# Mutating a minibinder against a bacterial four helix bundle protein

The target is a bacterial four helix bundle protein, possibly one domain of a longer chain.

Target sequence: MKNFKELNVWQKSYALCREIYKTTHAFPVEEKYGLSSQMRRAAISIPSNIAEGYGRKTILDYVRCLYIAYGSICELETQILLSGDLNYLNESDKNALLEKLKEVERMLMALIKSLENKKTLNP

Starting minibinder, 66 residues: DESKFAVRKRNLIKLLRRNGRTHASLAKENGAASGVRAERYARLIKGLPDAKSPEELKAVIRSVYQ

Computed backbone of the complex, before any changes:
């Protein structure tokens, strides 16, 4: 275990972040400093906090960073749904993004659970 | 009988309430960033019921996210 880049959850969240940047590039220009900017911030926060947590000295600090990433997943889910309601995304593209986000969420929560079990066994 | 716009708006507000509670719960451990997110959801929840059209919906979203 040499690098956060080897974590599947990091790899998947990084790829999703790139997709969000590409997707929001097609949004109306008036969203450049609005919804587009906020979606990009939420998307980048996910892999960034996974990587930061990986570098923390304690399991407690690691899990804290991962919960920040989880909060950003929830925010991005909301923003993808808002983008659909605004007709910036068709249903197919919206659902594809939501499925990728759900996969990241499942992986992230599995990692958190694994770390919390280690914490109780070896404080 | 509710229009499709009204159904989508109600479902969005329900999601915002759930996610807003999640962010408020995380604010103690995650600092000011989670609190800002929870407040943003509260502003959406307050403003979205009055939006009668997609244009008004966009205006509410933009006022919160700019």
């Amino acid at each position: 275990m040499k690098n956060f880049k080897e974590l599947n959850v990091w790899q998947k969240s990084y790829a999703l972040c790139r997709e969000i940047y590409k997707t929001t590039h097609a949004f109306p220009v008036e969203e450049k400093y609005g919804l587009s900017s906020q979606m990009r911030r939420a998307a980048i926060s996910i892999p960034s906090n996974i990587a930061e947590g990986y570098g923390r000295k304690t399991i407690l600090d690691y899990v804290r960073c991962l919960y920040i990433a989880y909060g950003s997943i929830c925010e991005l889910e909301t923003q993808i749904l808002l983008s659909g309601d605004l007709n910036y995304l068709n249903e197919s593209d919206k659902n594809a993004l939501l499925e990728k986000l759900k996969e990241v969420e499942r992986m992230l929560m599995a990692l958190i659970k694994s770390l919390e079990n280690k914490k109780t066994l070896n404080p | 009988d509710e229009s499709k716009f009204a159904v989508r708006k109600r479902n969005l507000i329900k999601l915002l309430r759930r996610n807003g509670r999640t962010h408020a719960s995380l604010a103690k451990e995650n600092g000011a960033a989670s609190g800002v997110r929870a407040e943003r959801y509260a502003r959406l929840i307050k403003g979205l019921p009055d939006a009668k059209s997609p244009e008004e919906l966009k205006a509410v979203i933009r006022s919160v996210y700019q």

The site is mostly helical. On the target, it runs from Y67, I68 and Y70, past G71, C74, E75 and T78, to the leucines L81, L82 and L86, with E30, E31 and Q38 alongside. The binder meets it with three helices.

All structures and binding outcomes here are predictions from a modelled interface, not measurements. Each trial mutates the incumbent, the best design so far, beginning with the starting sequence. In what follows, residues belong to the binder unless marked as the target's.

## Trial 1: H23L+Y65L

How does H23L+Y65L compare with the incumbent in predicted affinity?

Result: It is predicted to fall short. In the incumbent, H23 in helix 1 hydrogen bonds to the backbone of target G71, and Y65 in helix 3 rests against target Q38, Q79 and L82. Leucine offers neither a hydrogen-bonding side chain nor a broad ring. Either loss could matter, but the variant cannot be placed reliably on the target. The starting design stays.

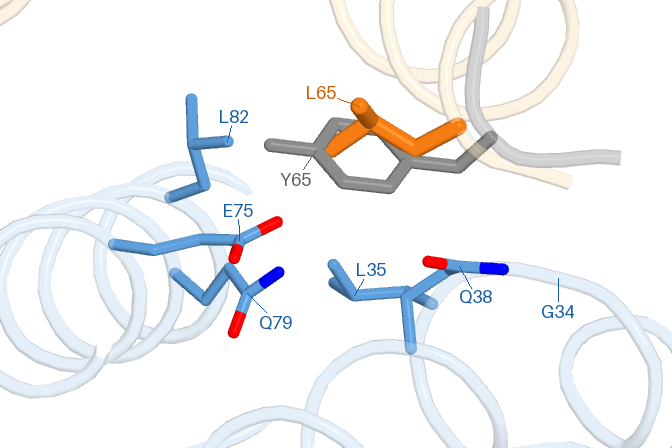
Y65L, overlaid on the earlier pose near target Q38, Q79 and L82, with the old side chain gray, the new one orange and target residues blue. These views use one predicted model apiece and draw its polar contacts as dashes; the description keeps to bonds found in a majority of the models.

## Trial 2: L12E+K58T

Is L12E+K58T expected to harm binding?

Result: No, it is predicted to be roughly neutral. In helix 1, L12 gives up packing against target L82, and E12 sits near the like charge of target D85. In helix 3, K58 had a salt bridge to target E30 and touched target L86 and Y88, whereas T58 only grazes that leucine. L44 now packs against target L82, which may compensate. Neither mutation is kept.

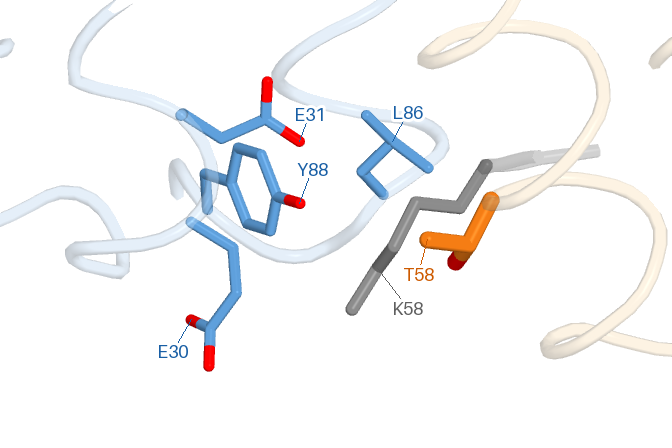
K58T beside target E30, E31, L86 and Y88.

## Trial 3: N30Y+Y65H

What happens to binding if we go with N30Y+Y65H?

Result: Predicted binding gets weaker. N30, a loop residue against target I68, becomes much bulkier, while Y65 becomes a smaller, more polar ring that may cover target L82 less well. The new contacts are uncertain, so neither change can be singled out. Both are dropped.

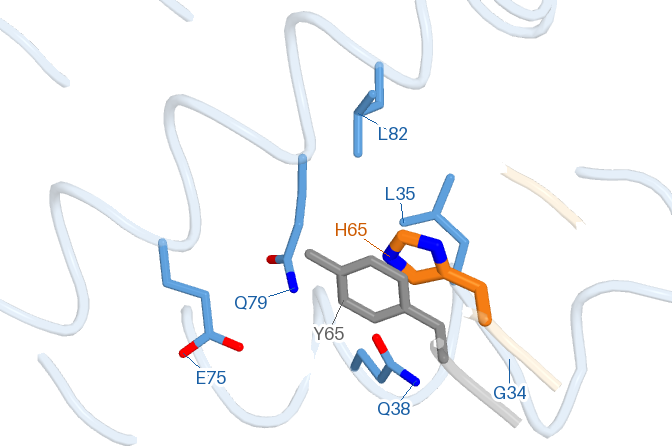
Y65H beside target L35, Q38, Q79 and L82.

## Trial 4: L12K+H23R

Does L12K+H23R make this a better or a worse binder?

Result: Neither; predicted binding stays comparable. Long, positive side chains replace L12, which touched target L82, and H23, which bonded to target G71. Such charges might suit this acidic surface, but no dependable pose shows where they go. The incumbent remains.

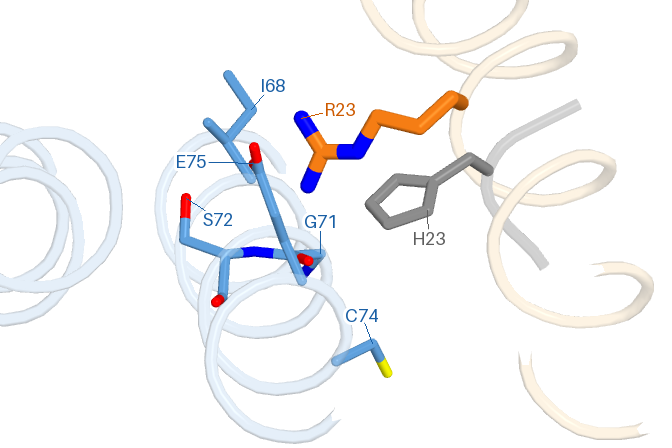
H23R near target G71, C74 and E75.

## Trial 5: K28G+L44M+R62D

What happens to binding when the binder carries K28G+L44M+R62D?

Result: Binding is expected to deteriorate. Beforehand, loop residue K28 has no steady contact, L44 in helix 2 brushes target L82, and R62 in helix 3 lies against target E30 and E31. Aspartate could be repelled by those glutamates, and glycine could loosen the loop, though the variant's placement is unresolved. The set is discarded.

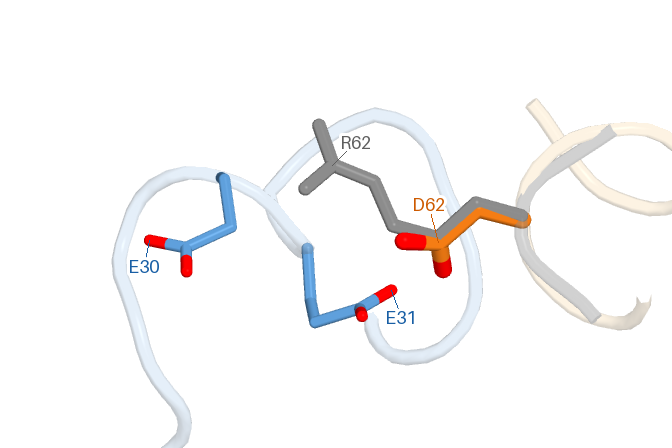
R62D, overlaid on the earlier pose beside target E30 and E31.

## Trial 6: L12E+E29D+Y65F

How does the predicted affinity of L12E+E29D+Y65F compare with the incumbent's?

Result: It is predicted to be lower. E12 puts a charge where leucine met target L82, D29 shortens a loop residue that grazed target R64, and F65 removes the tyrosine hydroxyl. L12E is tolerated in trial 2, which casts some suspicion on the other two, but there is no trustworthy pose to check. None is retained.

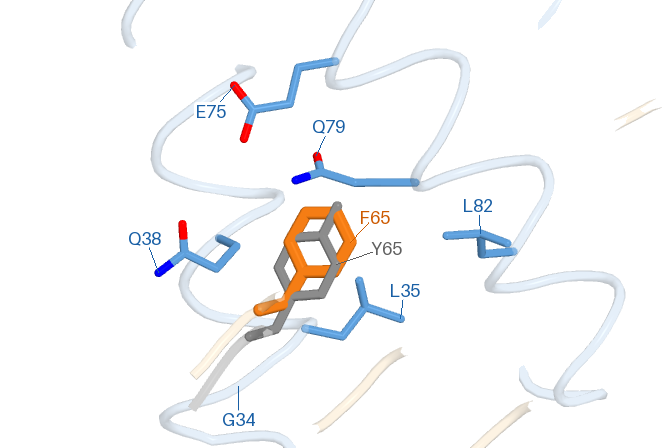
Y65F near target Q38, E75, Q79 and L82.

## Trial 7: T22V+Y41L+R62Y

Is T22V+Y41L+R62Y deleterious to binding?

Result: Yes, it is predicted to be. Each helix has a contact altered: T22 with target Y70, Y41 with target E75 and T78, and R62 with target E30 and E31. The replacements remove hydroxyls or a positive charge, perhaps a poor trade beside polar target residues. Their contacts cannot be established, and the incumbent holds.

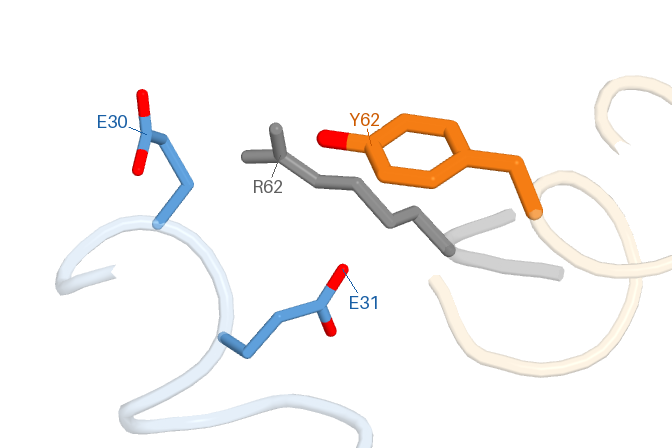
R62Y beside target E30 and E31.

## Trial 8: L26I+R37Y+Y65D

Is the binder better or worse with L26I+R37Y+Y65D?

Result: It is a worse binder in the prediction. L26 in helix 1, against target Y67, changes its branching. R37 in helix 2, which bonded to target S72, loses the charge behind its salt bridge to target E75. D65 puts a short acid where a ring covered target L82. Any could be costly, and the pose is too uncertain to decide. All are dropped.

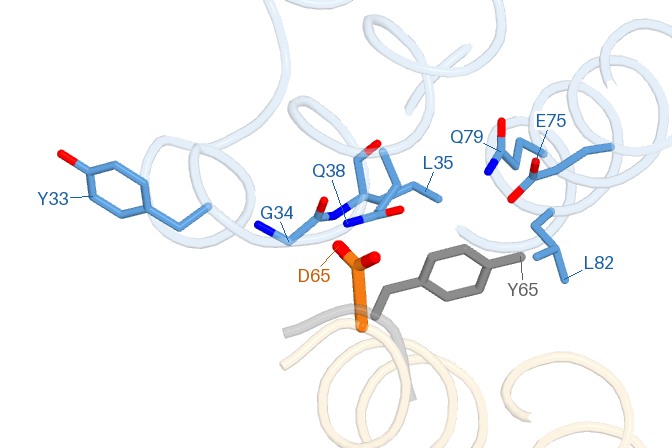
Y65D, overlaid on the earlier pose near target L35, Q38, Q79 and L82.

## Trial 9: L26R+R37K+I61R

Would you judge that L26R+R37K+I61R makes a better or a worse binder?

Result: A worse one, as modelled. L26 against target Y67 and I61 against target L82 and L86 are hydrophobic contacts, and burying arginine's charge in either place is plausibly expensive. K37 keeps its charge but has fewer ways to hydrogen bond. No reliable arrangement emerges, and the starting design stays.

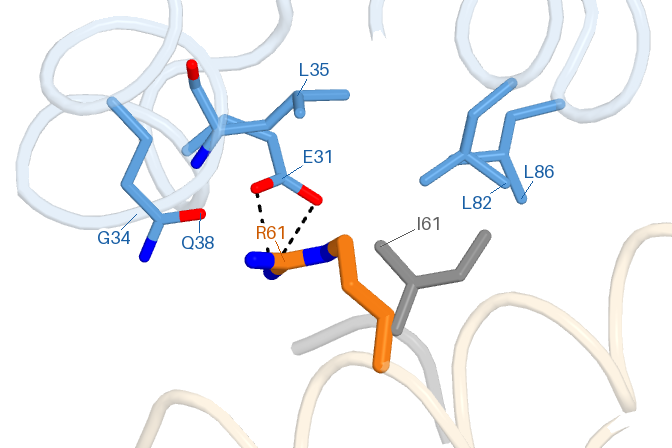
I61R near target L35, L82 and L86.

## Trial 10: L15T+H23E+L26F

What happens to binding when helix 1 carries L15T+H23E+L26F?

Result: Predicted binding improves greatly. L26 touched target Y67, while F26 reaches both target Y67 and Y70, suggesting that a ring suits this aromatic patch. T15 keeps the contact with target L81. E23 loses histidine's bond to target G71 and finds no steady partner.

Along the same helix, R18 gains a salt bridge and N19 a hydrogen bond to target E77, and T22 meets target C74. In helix 2, R37 loses its bond to target S72 and R40 its salt bridge to target E75. Better seating of helix 1 may outweigh these losses, though the credit belongs to the three mutations together. This variant becomes the incumbent.

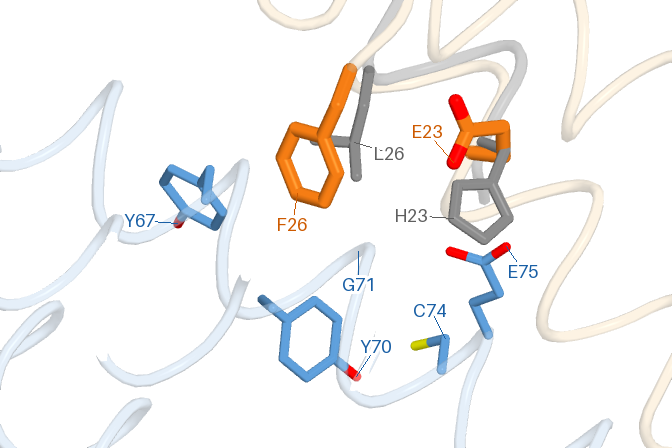
L26F and H23E near target Y67, Y70, G71 and E75.

## Trial 11: E29A+L57F+R62Q

How does E29A+L57F+R62Q stand against the incumbent in predicted affinity?

Result: It is predicted to fall far short. A29 loses the loop's contact with target R64. In helix 3, F57 keeps leucine's contact with target D85 and adds target L86. R62 had a salt bridge to target E31 and contacts with target L86 and Y88; Q62 instead hydrogen bonds to target E30 and E31. K58 gains a salt bridge to target E30, but T22 leaves target C74, so changes at one end may unsettle the other. The set is not kept.

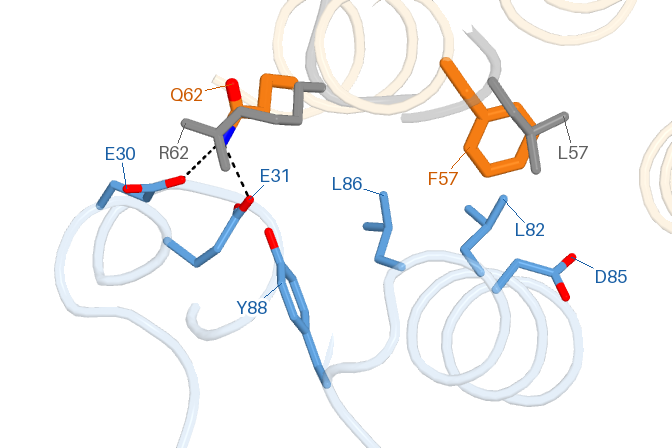
R62Q and L57F near target E30, E31, D85 and L86.

## Trial 12: N30D+R37N

Is N30D+R37N deleterious to binding?

Result: No, it is predicted to be advantageous. D30 loses a faint contact with target I68, and N37 replaces arginine's salt bridge to target E75 with a hydrogen bond. K28 now lies against target I68, and E23 against target E75 despite their like charges. A compact, neutral residue at 37 may let its neighbours settle, although the two mutations are not separated. Both enter the incumbent.

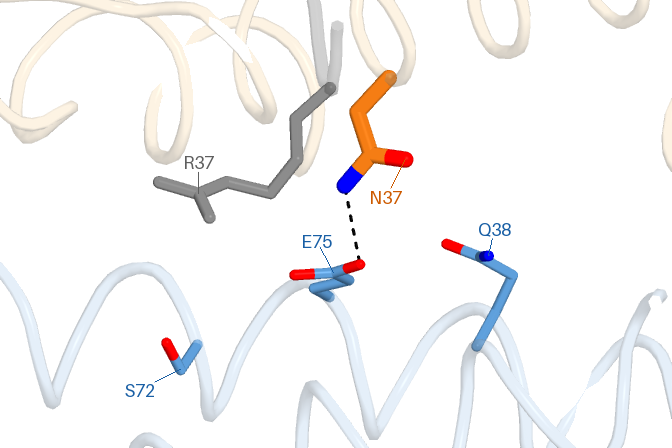
R37N near target Q38, S72 and E75.

## Trial 13: L16R+N19D+Y65F

What happens to binding if we choose L16R+N19D+Y65F?

Result: Predicted binding gets much weaker. N19 in helix 1 hydrogen bonds to target E77, T78 and the backbone of target C74. Aspartate lacks its amide donor and brings negative charge toward a glutamate. R16 adds charge where leucine met target T78, and F65 alters the ring against target L35, Q38 and L82. Without a credible pose, the blame cannot be divided. The incumbent stays.

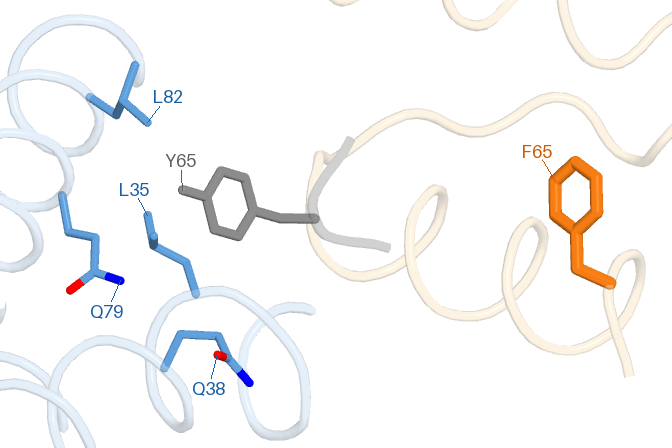
Y65F, overlaid on the earlier pose near target L35, Q38, Q79 and L82.

## Trial 14: T22I+F26Y+N37Y

Does T22I+F26Y+N37Y give a better or a worse binder?

Result: A far worse binder is predicted. I22 still touches target Y70 and C74, and Y26 still touches target Y67 and Y70. Y37 lies against target E75 without asparagine's hydrogen bond. E23 loses its packing with target E75, and K28 with target I68. Added bulk may disturb the fit, but R40 and R62 gain salt bridges and Y65 a hydrogen bond, so the contacts do not explain so large a drop. The set is discarded.

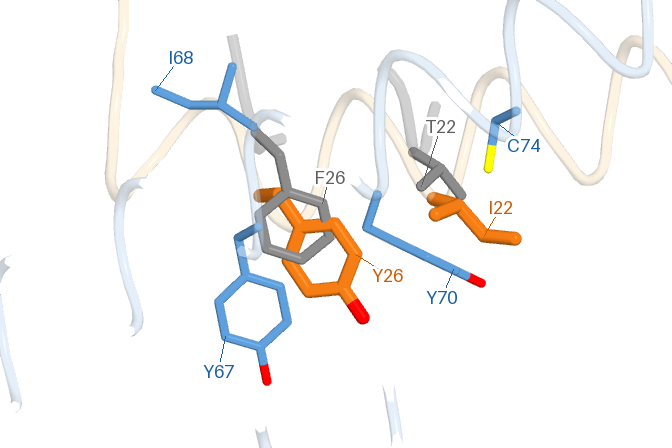
F26Y and T22I near target Y67, Y70 and C74.

## Trial 15: E23R+N37R

What happens to binding when the binder carries E23R+N37R?

Result: Binding is expected to deteriorate. Both arginines form salt bridges to target E75, replacing the like-charge contact of E23 and the hydrogen bond of N37. However, R37 also approaches the positive target R41, and K28 loses target I68. Repulsion and crowding may outweigh the new charge pairs. Neither mutation is kept.

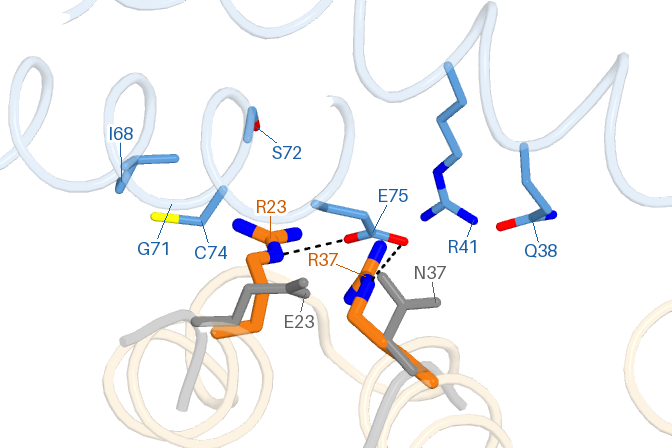
E23R and N37R near target R41, G71 and E75.

## Trial 16: E23F+F26L+N37Q

How does E23F+F26L+N37Q compare with the incumbent in predicted affinity?

Result: It is predicted to fall far below it. F23 touches target G71 and E75 without glutamate's like charge, but L26 no longer reaches target Y70, and Q37 meets target E75 without a hydrogen bond. K28 loses target I68 and Q66 its bond to target E31, while R62 gains links to target E31 and Y88. The outcome fits a preference for F26 and N37 without isolating either. The incumbent holds.

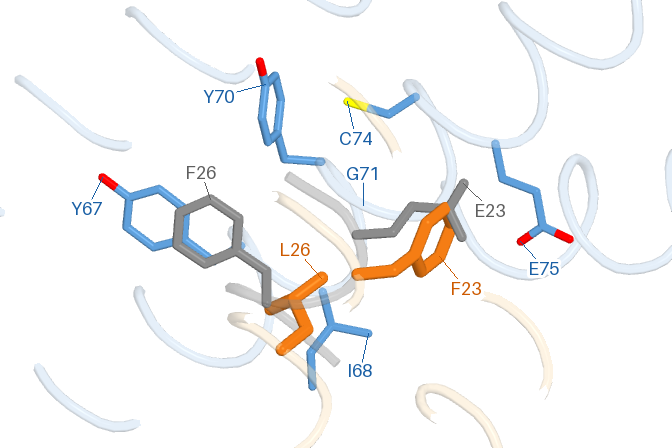
E23F and F26L near target Y67, Y70, G71 and E75.

## Trial 17: N19K+L57N

Is N19K+L57N harmful to binding?

Result: Yes, severely so in the prediction. Lysine is probably too long to reproduce the bonds of N19 to target C74, E77 and T78, even with a suitable charge. N57 replaces a leucine that rested against target D85 and may also support the binder's fold. The variant has no well-defined position on the target and is dropped.

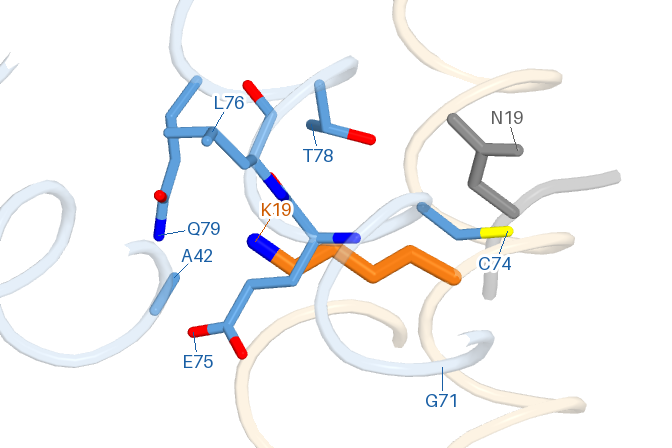
N19K, overlaid on the earlier pose near target C74, E75 and T78.

## Trial 18: R40S+L57R

What happens to binding if we go with R40S+L57R?

Result: Predicted binding gets much weaker. R40 reaches from helix 2 to touch and hydrogen bond with target Q38, a distance serine is unlikely to span. R57 might seem a natural partner for target D85, which L57 touched, but no dependable pose supports that pairing. Both are set aside.

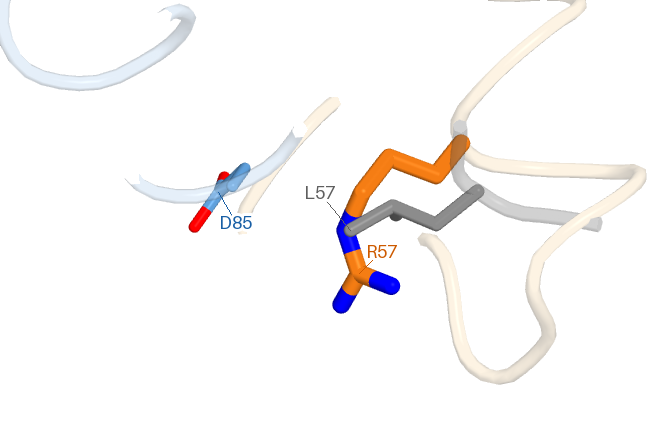
L57R beside target D85.

## Trial 19: K4E+V36E

Does K4E+V36E turn this into a better or a worse binder?

Result: A better binder is predicted. Neither position 4 in helix 1 nor position 36 in helix 2 steadily contacts the target, before or after. Elsewhere, E23 gains packing with target C74 and a hydrogen bond to the backbone of target E75, and Q66 meets target E30. N37 and Y41 lose their hydrogen bonds to target E75 and T78, respectively. The effect seems indirect, and the contacts do not settle its cause. Both mutations are kept.

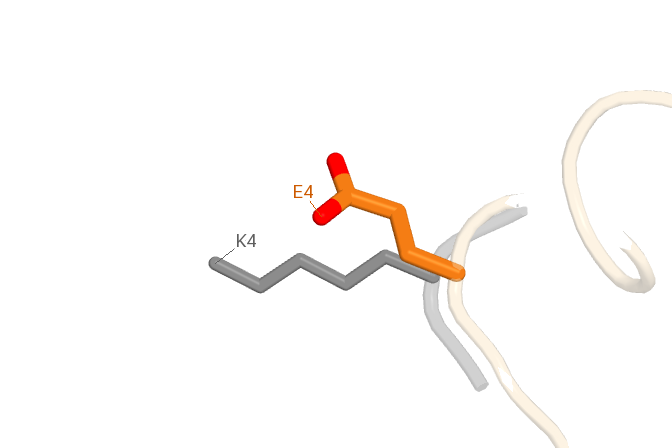
K4E, with no target residue close enough to be drawn.

## The resulting design

The best design is that of trial 19. It carries K4E+L15T+H23E+L26F+N30D+V36E+R37N, has a confidently modelled interface, and is predicted to bind far better than the start.

Final sequence: DESEFAVRKRNLIKTLRRNGRTEASFAKEDGAASGENAERYARLIKGLPDAKSPEELKAVIRSVYQ

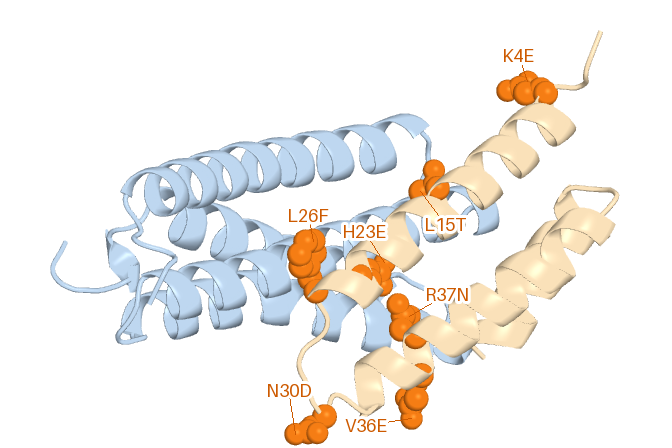
The whole final complex, with the target pale blue, the binder pale orange and side chains that differ from the start as orange spheres.

## What this target wants

Every trial combines mutations, so preferences at single positions are inferences. Along helix 1, the predictions favor phenylalanine at 26 across target Y67 and Y70, a small threonine at 22, and asparagine at 19 bonding to target C74, E77 and T78. Both variants with a charged residue at 19 fare far worse. Positions 12, 15 and 23 appear more tolerant.

In helix 2, they favor a compact, neutral asparagine at 37, although its hydrogen bond is dispensable, and a long arginine at 40 reaching target Q38. In helix 3, they favor aliphatic L57 and I61 against target L82, D85 and L86, and tyrosine at 65 against target L35, Q38 and L82. Every variant replacing one of these three is predicted to bind less well. That also holds for R62, although it is not among the final contacts.

The predictions argue against charge at position 57 or 61, extra bulk around 22 and 37, and adding arginines simply because the site is acidic. Close fit seems to matter more here than additional salt bridges.